The target was an IPExxxVDY family protein from Bacteroidota.

Target sequence: MKLKIDNELLAEEFFEDTLLLGIMASLESHQFVWQVNQSLRFDFRINNEIEIQLTKKNRNYFFSVFEFQEPHKALCYYLYKNQYDGEYLLPEFKHLDYLWLIKGDLPSKEDELALINDIRSLPAVQLVIELNNEKIKNKQHLIL

Starting nanobody, numbered sequentially along the chain: EVQLVESGGGLVQAGGSLRLSCVASGILDDNKAMAWYRQPPGNERDWVATILGSRIAYADSVKGRFTVSRDNAKNTLYLQMNSLEPEDTATYYCWDYREEIWGQGTLVTVSS

Modelled complex:
Amino acid sequence: MKLKIDNELLAEEFFEDTLLLGIMASLESHQFVWQVNQSLRFDFRINNEIEIQLTKKNRNYFFSVFEFQEPHKALCYYLYKNQYDGEYLLPEFKHLDYLWLIKGDLPSKEDELALINDIRSLPAVQLVIELNNEKIKNKQHLIL
Amino acid sequence: EVQLVESGGGLVQAGGSLRLSCVASGILDDNKAMAWYRQPPGNERDWVATILGSRIAYADSVKGRFTVSRDNAKNTLYLQMNSLEPEDTATYYCWDYREEIWGQGTLVTVSS
């Protein structure tokens, strides 16, 4: 019981200062991250010390996370691939290939819309949707 | 506070057409992402289509046969289904990405 309560409190704390975008795109992860970095001037790098592990039916599934810390700002970006080997971080959104989490001193609404439009300009991006990270059933899978 | 009510389902022969409606109790505008999902009997809910502003995306299984549209003045989302196949038999739901809510669903049965 105490551990369950602590997990709920940790989830609420983690998402308190976040925005979450879902992205439908036909680019493979290495191409997508490269396009984001080159075209939008980000510096996403894989963080080898971060790996999300999900266990289902006695099998482990591992999800890498790309990370970019804004210089001189308390603002970090995390990019997740929603699928690994047939399993999903957010199975309710199987059509969303990438999840983009913004955490910290969140952008203004104007800057958020500019980012969304920039991502929409990338090749093969079909949709960019702001998700309600407070109501998502499986949001705990995104906690780092 | 937000409710979604689907209607327009029914029994139709293969090759036929139906138009489903989803009436939202809240404001439905171009900034609100909405989707259609369907749940075949005994199966999980599957994504069908999403609309956000002028952007529309479809599942491969329905491309060219289904069309999503929206009438903001009536707070209504539509799904036009043409060339229906027995595999389209399912309960169809509309979905609001921000509110994370489902409607009650409307049953579509396509007979061979």
């Amino acid at each position: 019981m105490k551990l369950k309560i602590d997990n709920e409190l940790l989830a609420e704390e983690f998402f308190e200062d976040t925005l979450l975008l879902g992205i439908m795109a036909s680019l493979e992860s290495h191409q997508f991250v490269w396009q984001v970095n080159q075209s939008l001037r980000f510096d996403f790098r894989i963080n080898n010390e971060i790996e999300i592990q999900l266990t289902k039916k006695n099998r482990n599934y591992f999800f890498s996370v790309f990370e970019f810390q804004e210089p001189h700002k308390a603002l970090c970006y995390y990019l997740y691939k929603n699928q690994y080997d047939g399993e999903y971080l957010l199975p309710e959104f199987k059509h969303l290939d990438y999840l983009w989490l913004i955490k910290g001193d969140l952008p203004s609404k104007e800057d958020e819309l500019a980012l969304i439009n920039d991502i929409r300009s990338l090749p093969a991006v079909q949709l960019v949707i702001e998700l309600n990270n407070e109501k998502i059933k499986n949001k705990q899978h995104l906690i780092l | 506070e937000v409710q979604l009510v689907e209607s327009g389902g029914g029994l139709v022969q293969a090759g036929g057409s139906l138009r489903l409606s989803c009436v939202a109790s809240g404001i439905l505008d171009d900034n609100k992402a909405m989707a259609w999902y369907r749940q075949p009997p005994g199966n999980e809910r599957d994504w069908v289509a999403t609309i956000l502003g002028s952007r529309i995306a479809y599942a491969d299984s329905v491309k060219g046969r289904f069309t999503v549209s929206r009438d903001n003045a009536k707070n209504t989302l539509y799904l036009q289904m043409n060339s229906l196949e027995p595999e389209d038999t399912a309960t169809y739901y509309c979905w609001d990405y921000r509110e994370e809510i489902w409607g009650q669903g409307t049953l579509v049965t396509v007979s061979s």

Every structure and outcome here was computed, and the verdicts describe predicted interface quality, untested by experiment.

## Mutant 1: p.Lys32Thr

The CDR1 substitution p.Lys32Thr came out ahead of the starting design in the prediction. Neither lysine nor threonine kept a steady contact with the target, so the contacts did not explain the gain. This mutant became the incumbent, the design to beat.

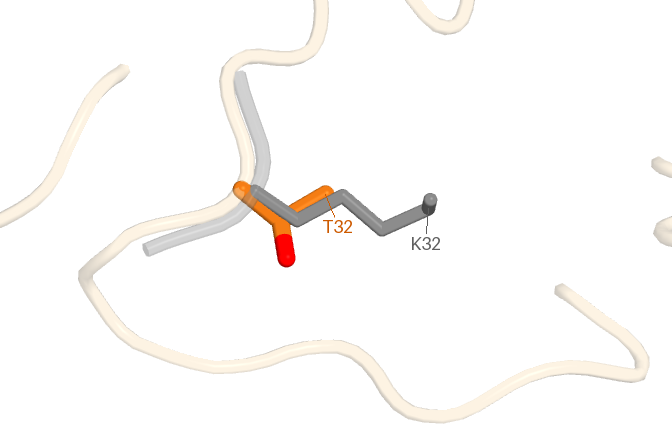
The site of p.Lys32Thr, with the old side chain gray, the new one orange, and no target residue (blue elsewhere) near enough to draw. Here and below, any dashes link polar atoms that lie close in one sampled model; the text counts only contacts that most of the models share.

## Mutant 2: p.Ala57Val/p.Arg98Asp

Pairing CDR2 and CDR3 substitutions, p.Ala57Val/p.Arg98Asp came out behind in the prediction and was dropped. Valine kept alanine's packing against the target's Met24 and Leu127 and added Gln126, while the binder's Arg55 moved from target Arg120 to Gln126. Aspartate preserved the backbone hydrogen bond to target Asn132. Its negative charge may have been unwelcome near target Glu130, but neither substitution was tested alone.

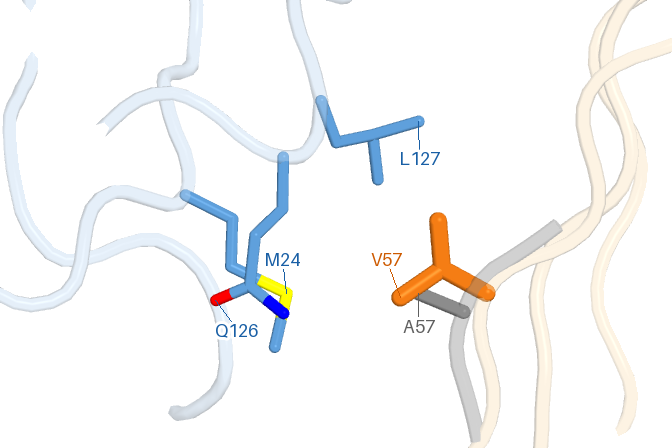
The p.Ala57Val substitution beside target Met24, Gln126 and Leu127.

## Mutant 3: p.Arg55Tyr/p.Tyr97Glu

The prediction put p.Arg55Tyr/p.Tyr97Glu far behind, with no reliable binding position. In the incumbent, CDR2's Arg55 leaned on target Arg120 despite their shared charge. Tyr97, in CDR3, lay against the target's Phe93, His95 and Ile129 and hydrogen-bonded to His95. Putting a carboxylate into that largely nonpolar patch was a plausible cause.

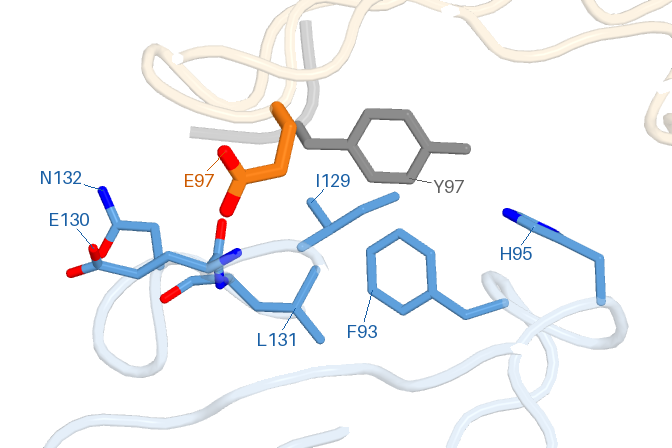
The p.Tyr97Glu substitution, overlaid on the earlier pose, near target Phe93, His95 and Ile129.

## Mutant 4: p.Thr50Met/p.Arg98Tyr

With p.Thr50Met/p.Arg98Tyr, the design came out far behind in the prediction and could not be placed with confidence. CDR2's Thr50 had rested against target Leu127, where a long methionine may not have fitted. Tyrosine's share of the loss was unknown.

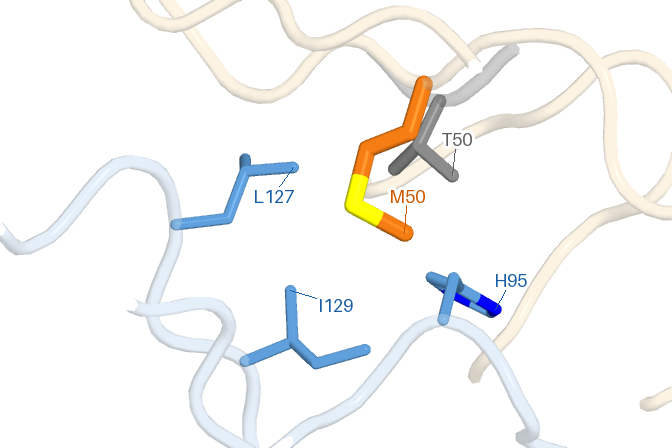
The p.Thr50Met substitution near target His95, Leu127 and Ile129.

## Mutant 5: p.Arg55Gln/p.Arg98Trp

Next, p.Arg55Gln/p.Arg98Trp came out ahead in the prediction and became the incumbent. Neutral glutamine replaced the like-charge encounter with target Arg120 with a hydrogen bond. It also packed against Arg120 and Leu127 and bonded to the backbone of target Val128. Tryptophan kept the backbone bond to target Asn132 and spread its broad ring over Glu130, Leu131 and Asn132. The binder's Leu52 gained contact with target Ile129 too. Both relief of repulsion and extra packing could have helped.

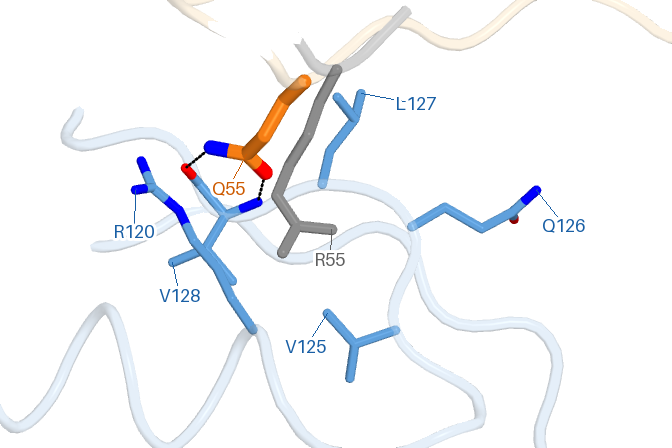
The p.Arg55Gln substitution beside target Arg120, Leu127 and Val128.

## Mutant 6: p.Tyr97Ile

On its own, p.Tyr97Ile came out far behind in the prediction. Isoleucine still touched the target's Phe93 and Ile129 but lost both the packing and the hydrogen bond with His95. Hydrophobicity alone was apparently insufficient here, where tyrosine offered a flat ring and a polar tip.

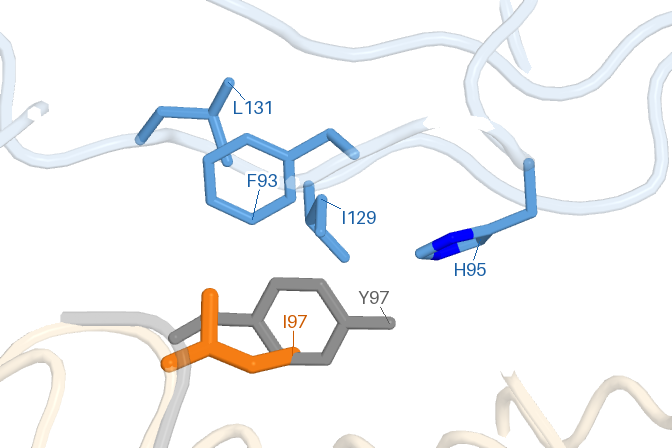
The p.Tyr97Ile substitution among target Phe93, His95, Ile129 and Leu131.

## Mutant 7: p.Tyr97Val/p.Glu99Trp

The CDR3 pair p.Tyr97Val/p.Glu99Trp finished behind in the prediction. Little valine only grazed the target's Phe93, Ile129 and Leu131, and the bond to His95 was gone. Tryptophan lay against target Lys135 but could not replace glutamate's salt bridge to it. Either loss might have contributed.

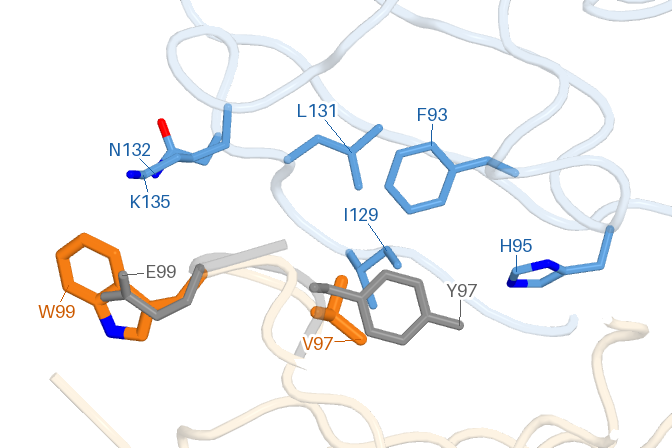
The p.Tyr97Val/p.Glu99Trp substitutions near target Phe93, His95, Ile129 and Lys135.

## Mutant 8: p.Gln55Glu

For p.Gln55Glu, the prediction placed the mutant behind the incumbent. Although opposite in charge to target Arg120, glutamate merely packed against it. The hydrogen bonds to target Arg120 and Val128 disappeared, as did the Leu127 contact, and the binder's Leu52 left target Ile129. Glutamine's amide can donate hydrogen bonds as well as accept them, which probably suited the exposed target backbone better than a carboxylate did.

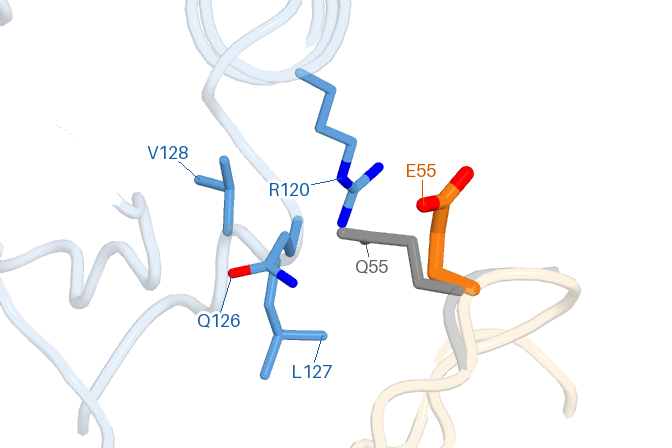
The p.Gln55Glu substitution beside target Arg120, Leu127 and Val128.

## Mutant 9: p.Leu52Glu/p.Ala57Phe

Within CDR2, p.Leu52Glu/p.Ala57Phe came out far behind in the prediction. Glutamate kept leucine's contact with target Ile129 and formed a salt bridge with Arg120, while phenylalanine touched target Leu127, as alanine had. However, the binder's Gln55 lost its packing and its bond to the target's Val128 backbone. The bulky ring or the new charge pair may have displaced it.

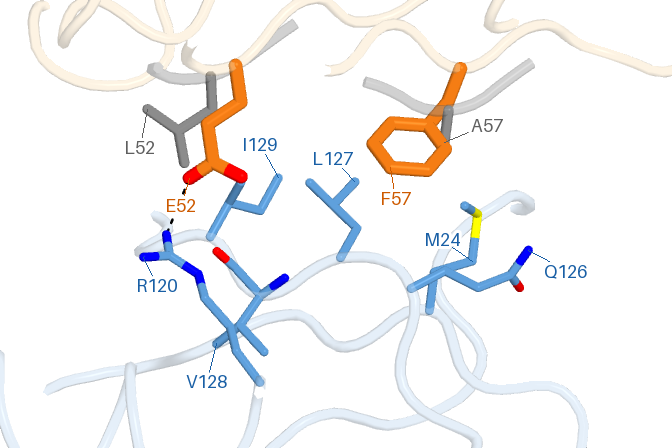
The p.Leu52Glu/p.Ala57Phe substitutions near target Met24, Arg120, Leu127 and Ile129.

## Mutant 10: p.Leu52Ile

The conservative p.Leu52Ile came out about level in the prediction, so leucine stayed. Packing against target Ile129 gave way to glancing contacts with Arg120, Leu127, Val128 and Ile129. Firm packing from this position seemed dispensable.

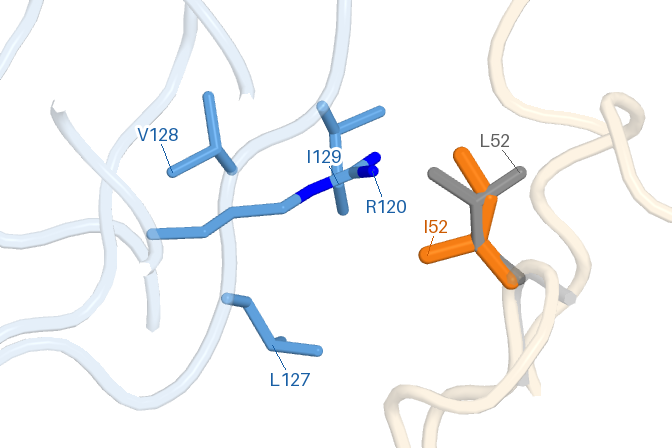
The p.Leu52Ile substitution near target Arg120, Leu127, Val128 and Ile129.

## Mutant 11: p.Thr50Val/p.Leu52Phe

Combined, p.Thr50Val/p.Leu52Phe landed far behind in the prediction. The new residues kept their predecessors' target partners, Leu127 and Ile129 respectively, and the binder's Ala33 settled against Ile129. Yet framework Tyr37 lost its hydrogen bond to the target's Glu92 backbone, and binder Ala57 left Leu127. Losing threonine's hydroxyl or adding a ring may have shifted how the whole nanobody sat.

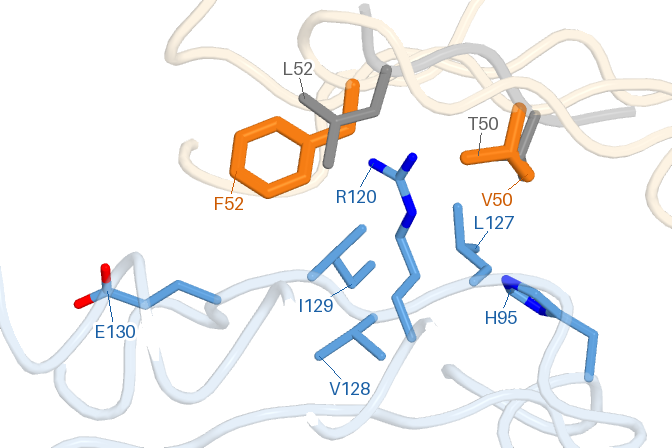
The p.Thr50Val/p.Leu52Phe substitutions near target His95, Arg120, Leu127 and Ile129.

## Mutant 12: p.Ala57Val/p.Tyr97Val

The prediction left p.Ala57Val/p.Tyr97Val far behind. Val57 added target Met24 to alanine's Leu127 contact, but of tyrosine's target partners, Val97 retained only Phe93. Given the earlier result with isoleucine, losing tyrosine was the likelier cause.

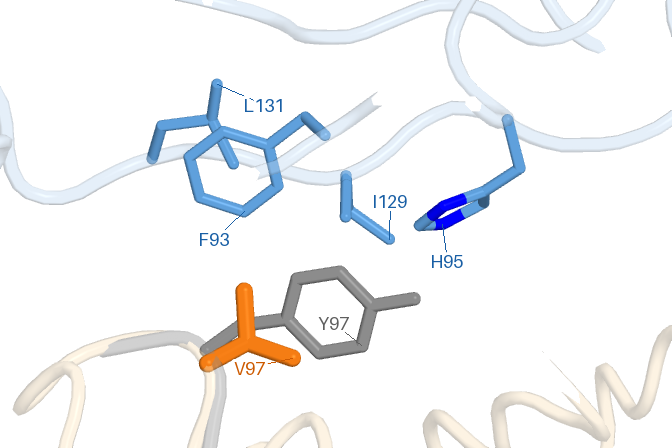
The p.Tyr97Val substitution near target Phe93, His95, Ile129 and Leu131.

## Mutant 13: p.Tyr97Arg/p.Trp98Thr

At neighboring CDR3 positions, p.Tyr97Arg/p.Trp98Thr came out far behind in the prediction, with no dependable pose. The rings that had covered the target's Phe93, His95 and Ile129 through Asn132 were both removed. Arginine's charge probably suited tyrosine's nonpolar surroundings poorly.

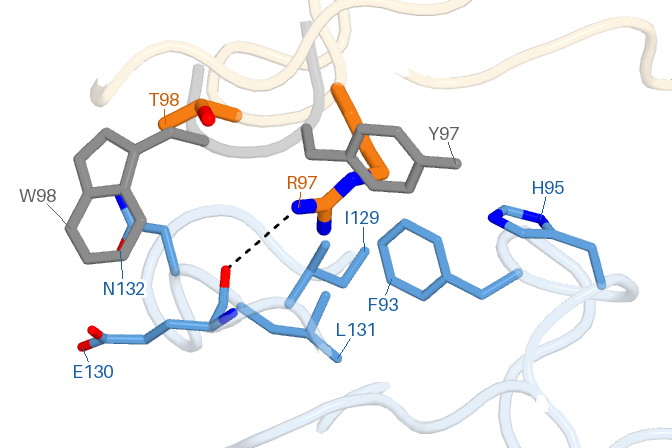
The p.Tyr97Arg/p.Trp98Thr substitutions near target Phe93, His95 and Ile129 through Asn132.

## Mutant 14: p.Leu52Asp/p.Trp98Gln

Roughly level was where the prediction placed p.Leu52Asp/p.Trp98Gln, and the incumbent stayed. Aspartate kept the contact with target Ile129 and added a salt bridge to Arg120, while binder Ala33 packed against Ile129. Glutamine traded tryptophan's packing for a hydrogen bond to the target's Glu130 backbone and kept the bond to Asn132. The new polar contacts may have offset the missing ring.

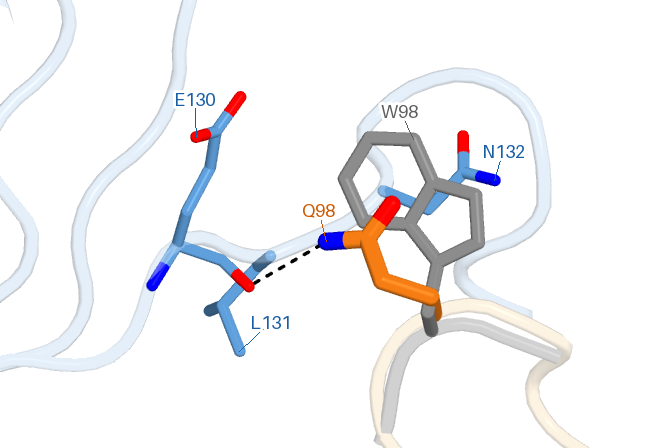
The p.Trp98Gln substitution beside target Glu130, Leu131 and Asn132.

## Mutant 15: p.Thr50Lys/p.Glu99Ala

Here, p.Thr50Lys/p.Glu99Ala came out far behind in the prediction, and its placement was uncertain. Lysine brought length and charge to the spot where threonine had met target Leu127, and alanine removed the salt bridge to target Lys135. Either could have been costly.

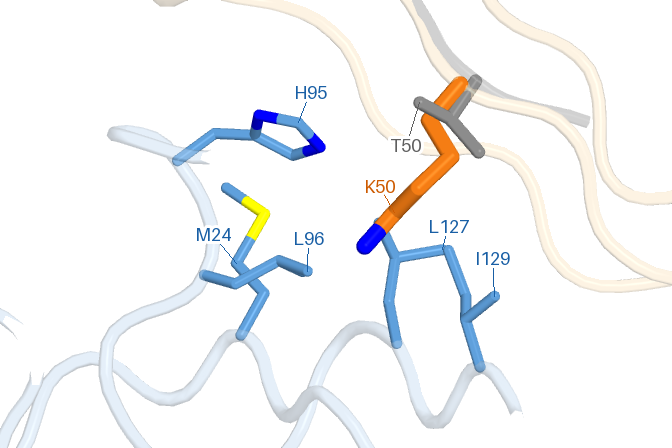
The p.Thr50Lys substitution, overlaid on the earlier pose, near target Met24, His95, Leu127 and Ile129.

## Mutant 16: p.Ala33Met

Back in CDR1, p.Ala33Met came out far behind in the prediction, yielding no trustworthy pose. Alanine had only brushed target Ile129, but that light contact apparently did not mean there was room for methionine.

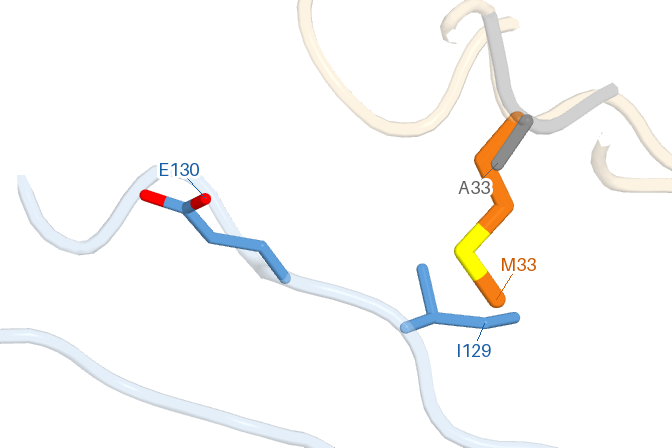
The p.Ala33Met substitution, overlaid on the earlier pose, near target Ile129 and Glu130.

## Mutant 17: p.Leu52Val/p.Glu100Val

The prediction put p.Leu52Val/p.Glu100Val ahead, making it the incumbent. In CDR3, Glu100 had packed against the target's Lys135 and Ile136 while lying near the similarly charged Glu92. Valine kept the Lys135 contact without that charge. Val52 only skimmed the target's Arg120 and Leu127 through Ile129, and the binder's Gln55 gained a hydrogen bond to the target's Gln126 backbone. Less repulsion, a better-seated CDR2, or both could have explained the gain.

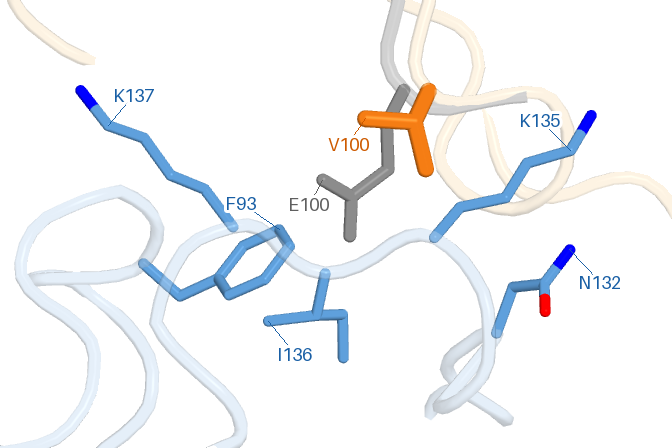
The p.Glu100Val substitution near target Phe93, Lys135 and Ile136.

## Mutant 18: p.Thr50Leu/p.Val100Ile

The pair p.Thr50Leu/p.Val100Ile came out far behind in the prediction. Leucine added target Ile129 to threonine's Leu127 contact, isoleucine reached target Ile136 as well as Lys135, and binder Val52 packed against Ile129. But the binder's Gln55 lost its bond to Gln126, and Ala57 left Leu127. The added bulk may have pushed CDR2 out of place.

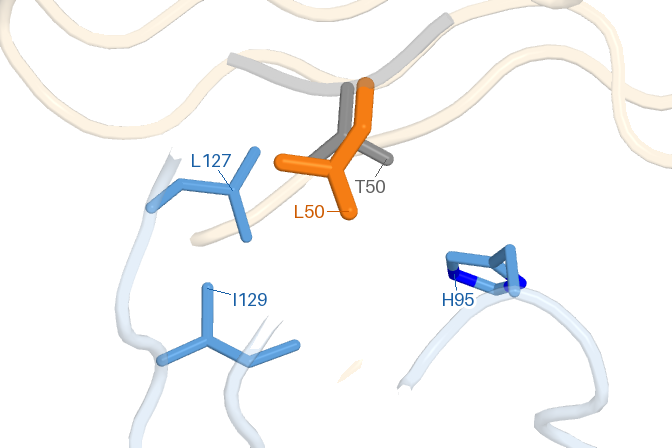
The p.Thr50Leu substitution near target His95, Leu127 and Ile129.

## What the predictions favored

The best design was mutant 17, carrying p.Lys32Thr/p.Leu52Val/p.Arg55Gln/p.Arg98Trp/p.Glu100Val. It came out far ahead of the start in the prediction, with a confidently modelled interface.

Final sequence: EVQLVESGGGLVQAGGSLRLSCVASGILDDNTAMAWYRQPPGNERDWVATIVGSQIAYADSVKGRFTVSRDNAKNTLYLQMNSLEPEDTATYYCWDYWEVIWGQGTLVTVSS

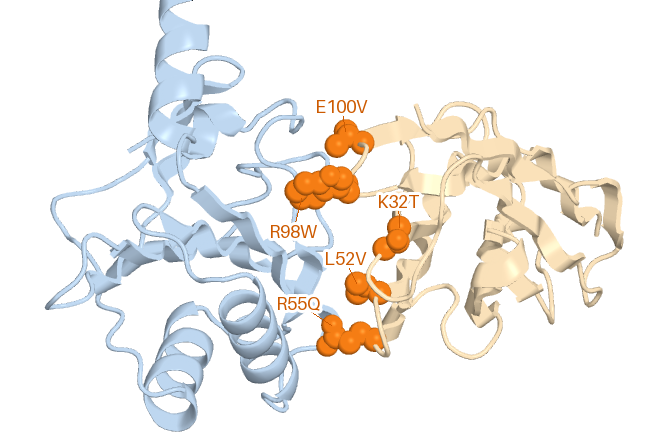
The final complex, with the target pale blue, the binder pale orange and the substituted side chains as orange spheres.

The predictions favored a binder with Tyr97 against the target's Phe93, His95 and Ile129, and a neutral Gln55 bonding to target Arg120 and the backbone of Gln126 and Val128. Binder position 98 kept its backbone bond to target Asn132 with varied side chains, and tryptophan added packing. Glu99 paired with target Lys135, beside an uncharged Val100. The binder's Tyr37, Glu44, Trp47 and Trp95 met the target's Glu92 through His95 and Met24, but were never varied.

Near the target's Leu127 and Ile129, the predictions favored small binder residues: Ala33, Thr50 and Ala57, although the latter two were only changed in pairs. Position 52 was more tolerant, accepting aliphatic side chains or, in one pairing, aspartate. On this evidence, the things to avoid were bulk at those small positions, aliphatic or charged replacements for Tyr97, a carboxylate at 55, and probably like charges facing target Arg120 or Glu92.